# Reshaping a nanobody along a response regulator's β-strand

A glycine sits in a β-strand in the middle of this binding site, with no side chain to shield its backbone from an approaching loop. It belongs to our target, a response regulatory domain-containing protein from the Rhizobium/Agrobacterium group.

Target sequence: MDIDVQKDRTIVAIAADDAMLRSLAFALGVEGFHVLGCASWRAARPLIAGSVCVIVDVDICRKDADARRSLEDSANRIIVLTDGMPSPEAARNHRLVAKPLEGSDILAEVDRFRRALGTNT

Starting nanobody sequence: QVQLVESGGGLVQAGGSLRLSCAVSGRTSDIKAMGWFRQAPGKEREFVATIVWSIGNTLYADSVKGRFTISRDTAKNMVFLQMNSLKIEDTALYYCAVNLFFLYDDAGKTSRYTYWGQGTQVTVSS

Predicted complex (target, then binder):
Amino acid sequence: MDIDVQKDRTIVAIAADDAMLRSLAFALGVEGFHVLGCASWRAARPLIAGSVCVIVDVDICRKDADARRSLEDSANRIIVLTDGMPSPEAARNHRLVAKPLEGSDILAEVDRFRRALGTNT
Amino acid sequence: QVQLVESGGGLVQAGGSLRLSCAVSGRTSDIKAMGWFRQAPGKEREFVATIVWSIGNTLYADSVKGRFTISRDTAKNMVFLQMNSLKIEDTALYYCAVNLFFLYDDAGKTSRYTYWGQGTQVTVSS
Repeated sequence: MDIDVQKDRTIVAIAADDAMLRSLAFALGVEGFHVLGCASWRAARPLIAGSVCVIVDVDICRKDADARRSLEDSANRIIVLTDGMPSPEAARNHRLVAKPLEGSDILAEVDRFRRALGTNT
Repeated sequence: QVQLVESGGGLVQAGGSLRLSCAVSGRTSDIKAMGWFRQAPGKEREFVATIVWSIGNTLYADSVKGRFTISRDTAKNMVFLQMNSLKIEDTALYYCAVNLFFLYDDAGKTSRYTYWGQGTQVTVSS
């Protein structure tokens, strides 16, 4: 009901670094998105269904097996922020954006999921 | 600038119910979440409940789970707190507040809420 009203504008961002979450919220907010920040995969789980996609720092994937399992399912709408270090966990998800972030890079991936969501719903 | 006006407080017997309302006006387009907090005399302001504006997800303090329900009307820019099975310990001044940058792990922290109402008194008698 109310949960789906803003789905195509809502993004869940997951990182331990508060400054990264705030930077994502600002950059994507300029483009009309509502970023919901979380410090862990577990905290994010109840919010994911209401979102257009998840943006997750690769460090979270390194520490959390449920996050890694979620990357294996191509139906999950996940963008992984990579740091230039080898990351087998991130390699299973072909939606990678390297840090340091430029707003246009992340926005392009977000818009791809948003357009797909409107087509498949 | 956002303005908040709470209403619906009053005197009620233990076991009773009240519904609080909060009307939000001003520059409301940046609202990410709305919360209810309460402050009993001589105590710190404490978290009660929050609702994520865009998707309607809710969070509750453990002390009110199952008794209180937060809800919102996005068209009217209102948030509500339905309080059932009230206890003497629920007596407090209740505030609504606006969160402009939602961080789930900090949803109960007063420092994350930018604008606050003046509060509405709830008094639960035995």

Numbering runs sequentially along each chain rather than by an antibody scheme. All structures and outcomes here are computed from modelled interfaces, not measured.

The glycine is target G37, and the binder's CDR3 loop forms backbone hydrogen bonds with it through F102 and Y104. CDR2 covers a greasy patch around target L36 and L47, while CDR1 reaches target H34. Each trial makes one or more swaps in the best binder so far, the current lead, and is compared with it.

## Trial 1: I55G

I55G in the binder's CDR2 produces looser predicted binding than the starting design. The isoleucine rests against target T10, L36, L47 and G50, and without it no reliable pose emerges. Glycine probably leaves this patch uncovered and makes the loop floppier. The swap is dropped.

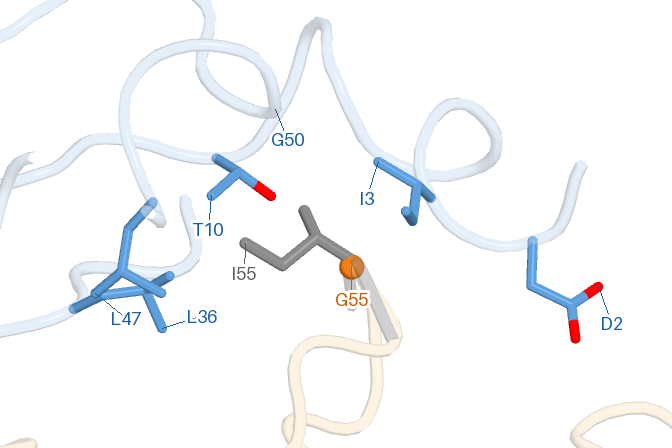
I55G laid onto the earlier pose near target T10, L36, L47 and G50, with the old side chain gray, the new residue orange and the target blue. Dashes in these pictures mark polar contacts in a single prediction; a bond that most other predictions lack is treated as absent in the text.

## Trial 2: N57W and L103N

For the variant with N57W and L103N, the predicted strength of binding shrinks. In CDR2, N57 hydrogen-bonds to the backbone of target P46 and touches L47; in CDR3, L103 lies against target L21 and G37. The variant's placement is uncertain. Losing that hydrogen bond or putting an amide on a nonpolar surface could each be responsible, and neither swap is kept.

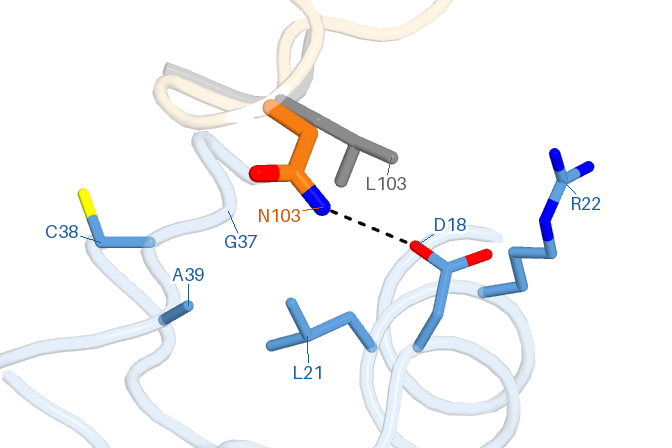
L103N near target L21, G37 and A39.

## Trial 3: D105N

In the D105N variant, the binder's modelled hold on the target is weaker. This CDR3 aspartate touches target A39 and hydrogen-bonds to its backbone. Asparagine is nearly the same shape, yet gives no dependable pose. A charged carboxylate is the better hydrogen-bond acceptor, which may be why the backbone here suits it. D105 stays.

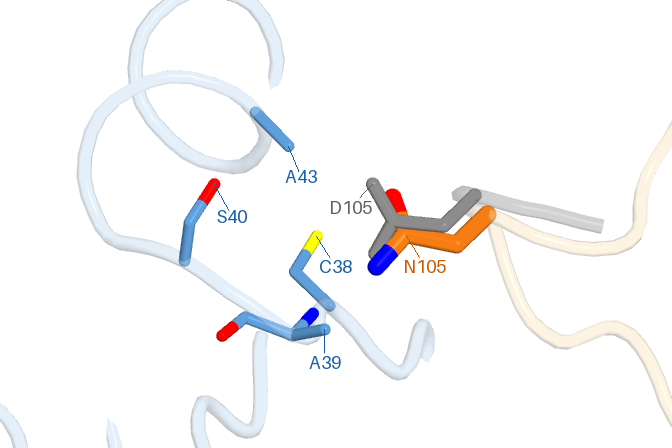
D105N beside target C38, A39, S40 and A43.

## Trial 4: S54T and I55L

The model suggests that S54T and I55L together leave affinity higher than before. Threonine keeps the serine's hydrogen bond to target T10 and its contact with H34, though Q6 is no longer listed among its partners. Leucine covers the same target residues as isoleucine, and binder K32 gains a hydrogen bond to target H34.

Moving a side-chain branch or adding a methyl group may refine the fit, but the credit belongs to the pair. This variant becomes the current lead.

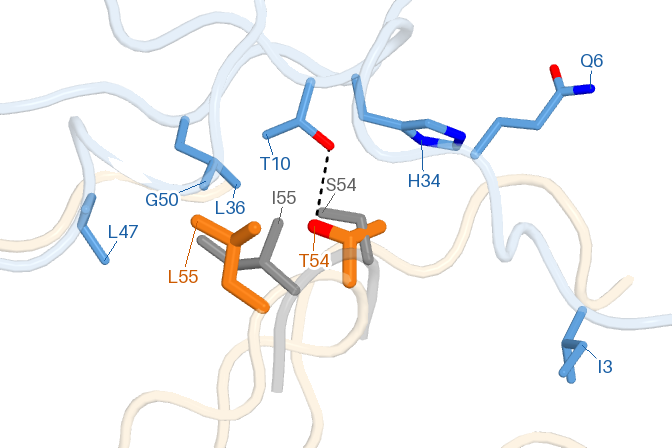
S54T and I55L among target T10, H34, L36 and L47.

## Trial 5: L55I and R112K

What L55I and R112K do to predicted binding is weaken it sharply. The first restores the original residue on the target's L36 and L47 patch. The second replaces a CDR3 arginine that forms a salt bridge with target D18 while lying near the like-charged R22. No trustworthy pose results. Since isoleucine is tolerated in the starting design, suspicion falls on lysine. Both are discarded.

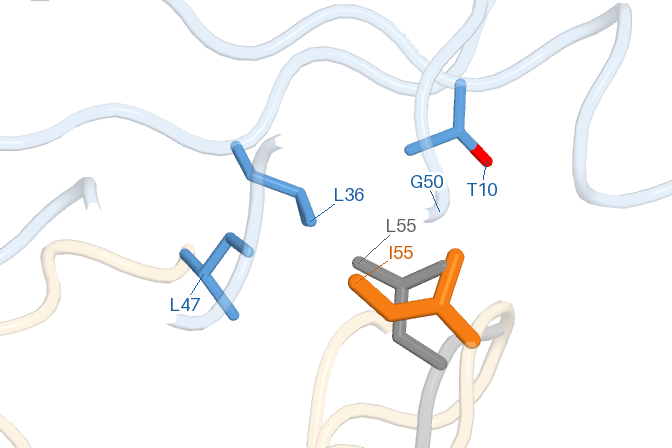
L55I against target T10, L36, L47 and G50.

## Trial 6: R112K

With R112K alone, the computed bond with the target is far weaker than in the current lead, and the pose again fails to settle. Lysine is thus enough to account for the previous result. It may bridge to target D18 less well than arginine's broad guanidinium group while still being repelled by R22. The lead keeps its arginine.

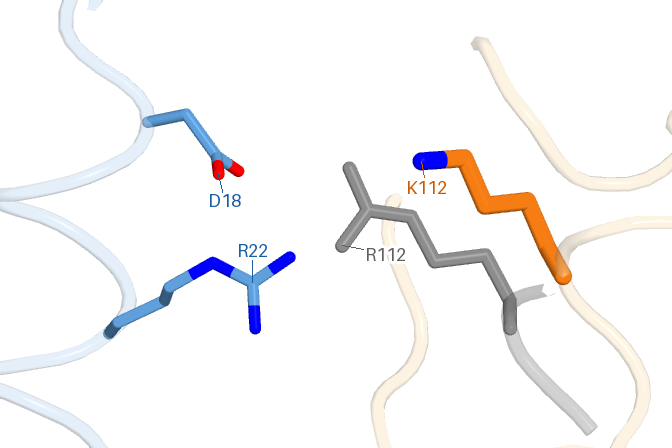
R112K near target D18 and R22.

## Trial 7: L55F and F102H

Together, L55F and F102H produce much looser predicted binding. Binder L55 fits the CDR2 patch, while F102 touches target L36 and pairs its backbone with G37. The variant cannot be placed reliably. A rigid ring may crowd the leucine's space, or histidine may be too polar for its surroundings. Neither goes forward.

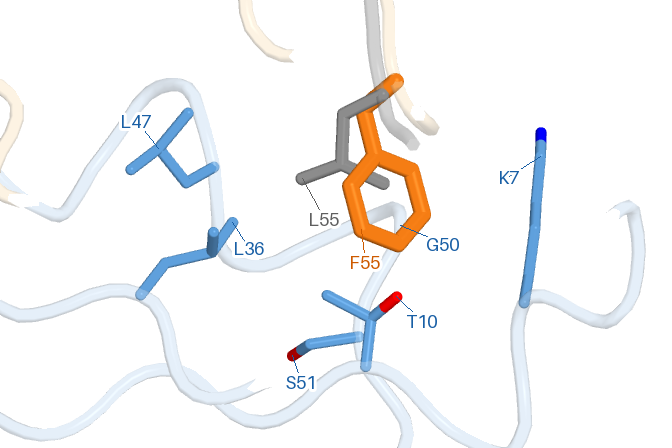
L55F laid onto the earlier pose near target T10, L36, L47 and G50.

## Trial 8: F101H and F102Y

For the variant with F101H and F102Y, the predicted strength of binding persists at about the same level. Binder F101 lies on target L21, R22 and A25, whereas histidine makes no lasting contact. Y102 leaves target L36 for D18, L21 and R22, hydrogen-bonding to D18 and keeping the backbone link to G37.

Nearby contacts shift too, with binder D105 reaching target S40 and L103 leaving G37. One ring appears to take over the helix surface that the other vacates. With no net gain, the current lead stands.

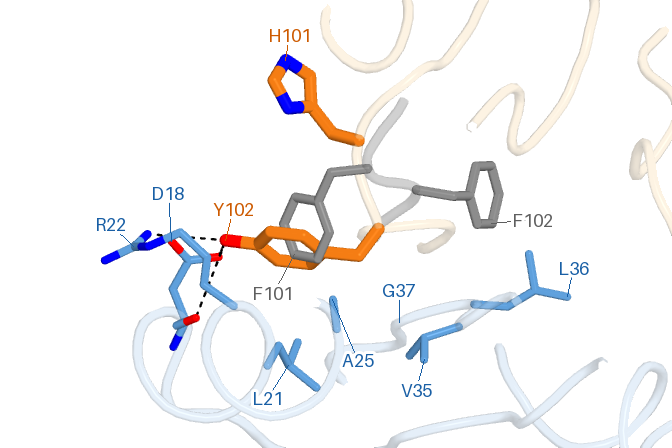
F101H and F102Y near target D18, L21, R22, A25 and G37.

## Trial 9: F101W and D105V

With F101W and D105V, the binder's modelled hold is much weaker, and no clear pose forms. Tryptophan adds bulk where F101 meets the target helix at L21, R22 and A25. Valine cannot make the aspartate's side-chain hydrogen bond to target A39. The milder D105N already hurts, so valine is a likely contributor. Both are dropped.

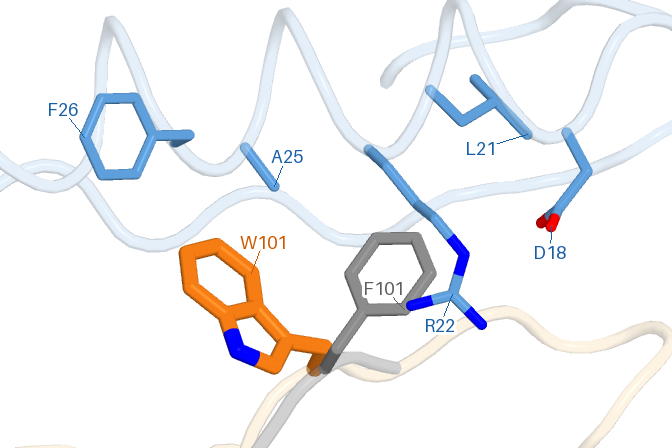
F101W laid onto the earlier pose near target L21, R22 and A25.

## Trial 10: T28Y and K32Y

The model suggests that T28Y and K32Y, both in CDR1, leave affinity far lower than before. Binder T28 has no persistent target contact, but K32 lies against target H34 and hydrogen-bonds to it. The variant's position is unresolved. Replacing a flexible lysine with a stiff ring may spoil that fit, though T28Y cannot be cleared. The lead is unchanged.

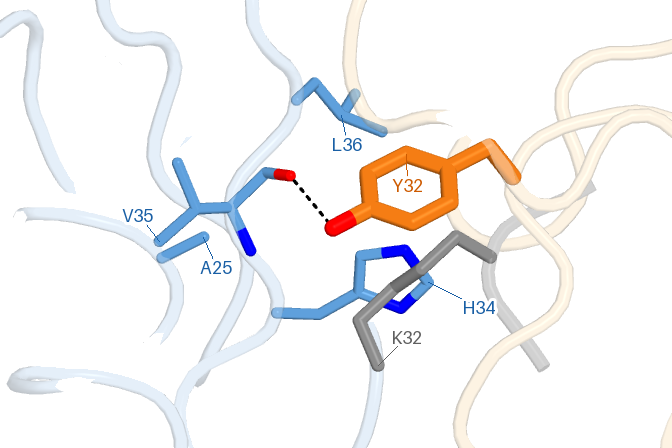
K32Y near target H34, V35 and L36.

## Trial 11: N99A

What N99A does to predicted binding is strengthen it. Neither residue at this CDR3 position makes steady contact with the target, so direct contacts do not explain the gain. Its neighbours rearrange: binder L103 reaches target A39, Y104 trades C38 for L47, D105 picks up C38, and F102 leaves L36. The smaller side chain may let the loop sit more comfortably. A99 joins the current lead.

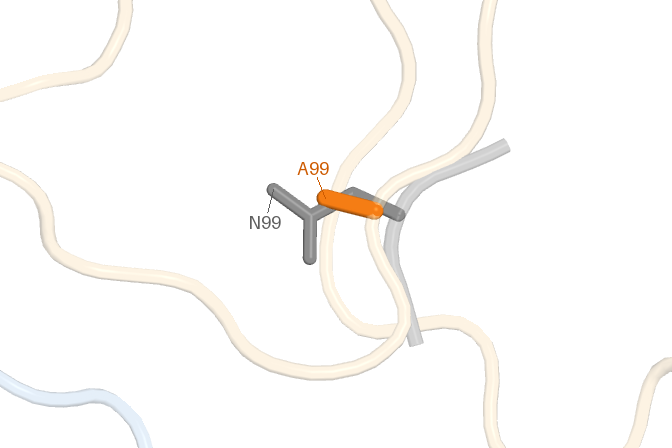
N99A, with no target residue close enough to be drawn.

## Trial 12: S29Y and R112D

With S29Y and R112D, the computed bond with the target is stronger than in the current lead. In CDR1, serine only grazes target H34, whereas tyrosine lies against H34 and G32 and hydrogen-bonds to the G32 backbone. D112 exchanges the salt bridge to target D18 for one to R22, turning a repulsion into an attraction.

Binder D105 also gains contacts with target S40 and A43, although binder K109 now sits near the like-charged target R22. Both swaps look useful, their shares are unknown, and both are carried forward.

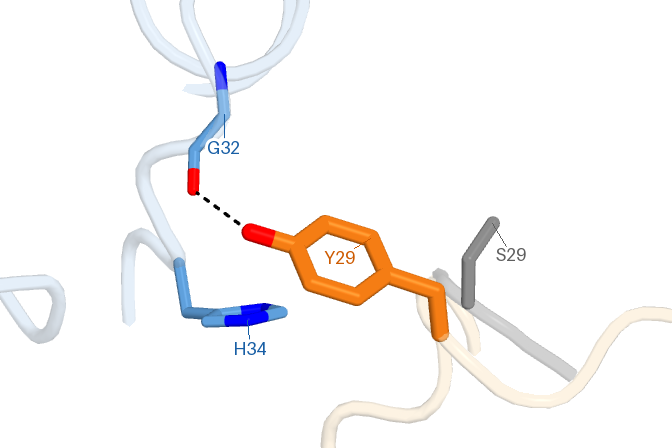
S29Y beside target G32 and H34.

## Trial 13: K32H and F102W

K32H and F102W produce much looser predicted binding than the current lead. Histidine keeps the lysine's contact with target L36 but loses H34. Tryptophan only brushes target G37, without the phenylalanine's backbone hydrogen bond.

The binder shifts, and Y29 comes away from target G32 and H34. New contacts, including a salt bridge from binder D105 to target R42, evidently do not compensate. Neither swap is kept.

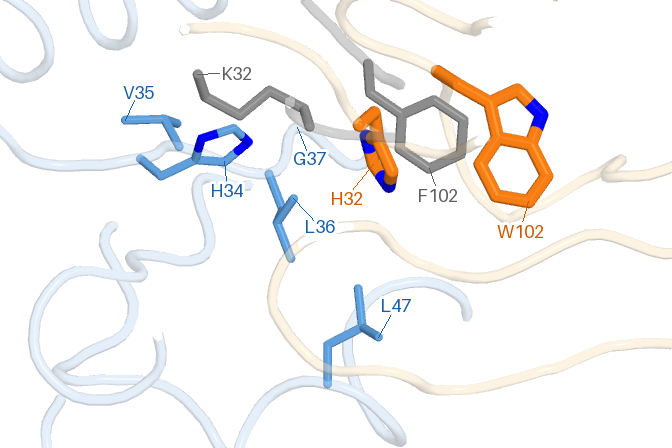
K32H and F102W near target H34, L36 and G37.

## Trial 14: Y29F and D105F

For the variant with Y29F and D105F, the predicted strength of binding shrinks steeply, leaving no credible pose. Y29F removes the hydroxyl able to bond to the backbone of target G32. D105F removes the carboxylate from a position that hydrogen-bonds to target A39 and S40. Either polar loss could matter, and both swaps are rejected.

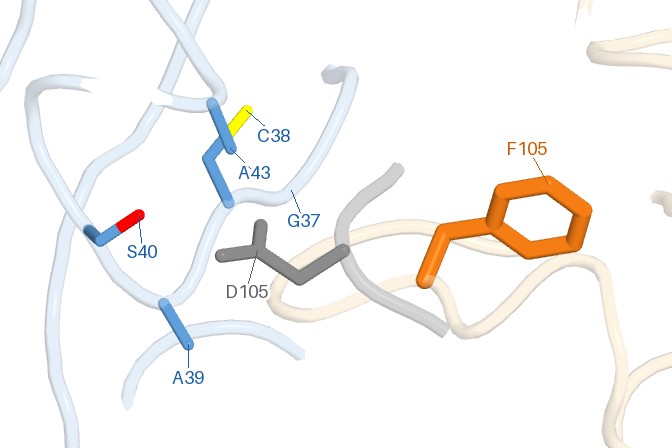
D105F laid onto the earlier pose near target C38, A39, S40 and A43.

## Trial 15: L55V and Y104Q

With L55V and Y104Q, the binder's modelled hold is far weaker. The shorter valine still touches target L36 and G50 but no longer reaches T10 or L47. Glutamine retains the tyrosine's backbone bond to target G37 and contacts with A43 and L47, and adds C38.

Binder N57 and D105 also lose hydrogen bonds to the backbone of target P46 and S40, respectively. An underfilled CDR2 patch is a plausible cause, though a polar glutamine beside target L47 may contribute. The lead stands.

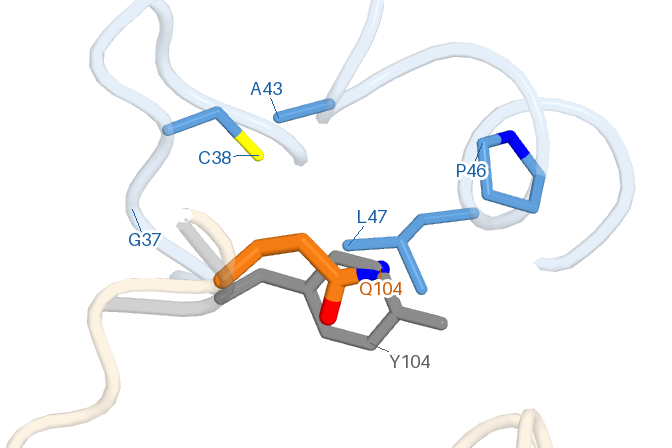
Y104Q near target G37, C38, A43 and L47.

## Trial 16: T54S and F102W

The model suggests that T54S and F102W leave affinity far lower than before. Serine keeps the hydrogen bond to target T10 but loses the threonine's contact with H34. As in trial 13, W102 gives up the backbone bond to target G37, and binder Y29 detaches from target G32 and H34. The repetition points to the bulky tryptophan, although it is never tested alone. Both swaps are dropped.

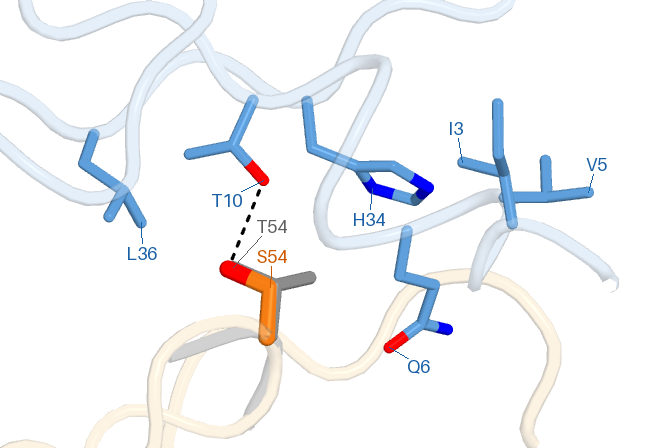
T54S near target Q6, T10 and H34.

## Trial 17: V52I and Y104V

What V52I and Y104V do to predicted binding is strengthen it. In CDR2, the longer isoleucine keeps target L36 and adds L47. V104 preserves the backbone bond to target G37 and the contact with L47, trading A43 for C38. Binder F101 now touches G37, and L103 moves from G37 to A39.

Binder F102 loses its backbone bond to target G37, so that loss alone probably does not explain the tryptophan results. Closer nonpolar packing may outweigh it here. The pair enters the current lead.

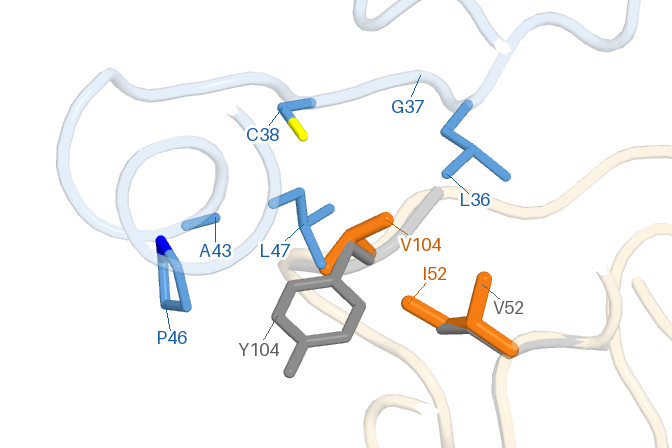
V52I and Y104V around target L36, G37, C38 and L47.

## Trial 18: F101Y and D105Y

With F101Y and D105Y, the computed bond with the target is far weaker than in the current lead. Y101 loses the phenylalanine's contacts with target L21, R22, A25 and G37. Y105 abandons target A39 and S40, instead pairing its backbone with G37 and touching C38 and L47.

The pose shifts: binder F102 moves onto target L21 and R22, while binder Y29 and K32 leave target H34. Losing the aspartate may let CDR3 slip along the strand, though F101Y could share the blame. Neither is kept.

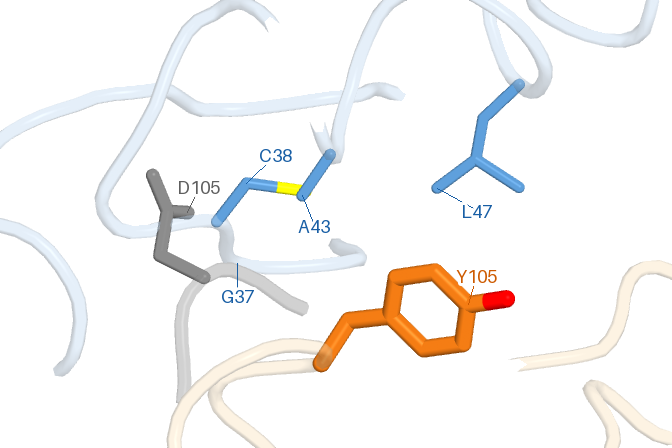
D105Y near target G37, C38, A43 and L47, with the old binder laid onto the new pose.

## What this target wants

The best design comes from trial 17 and carries S29Y, V52I, S54T, I55L, N99A, Y104V and R112D. Its interface is modelled with confidence, and it is predicted to bind far better than the start.

Final sequence: QVQLVESGGGLVQAGGSLRLSCAVSGRTYDIKAMGWFRQAPGKEREFVATIIWTLGNTLYADSVKGRFTISRDTAKNMVFLQMNSLKIEDTALYYCAVALFFLVDDAGKTSDYTYWGQGTQVTVSS

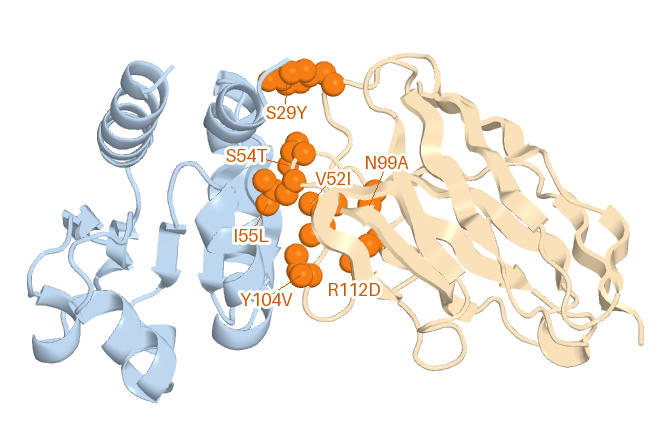
The final complex, with the target pale blue, the binder pale orange and the side chains that differ from the start as orange spheres.

The predictions favor medium-sized aliphatic side chains around target L36 and L47, supplied by binder I52, L55 and V104, with the backbone of 104 bonded to target G37. They favor an aromatic ring on the target's L21 and A25 helix, as binder F101 provides, and a small alanine at binder position 99.

Around that core, they favor polar groups with definite partners: binder Y29 with the target G32 backbone, T54 with target T10, N57 with the target P46 backbone, and D112 with target R22. Binder K32 rests on target H34. Binder D105, bonded to target A39 and S40, looks especially worth keeping, since every variant that replaces it fares worse.

The predictions argue against glycine at binder position 55, asparagine at 105 and lysine at 112, each tested alone. Evidence from paired swaps is less certain, but it also discourages tryptophan at 102 and either shrinking or enlarging the leucine at 55.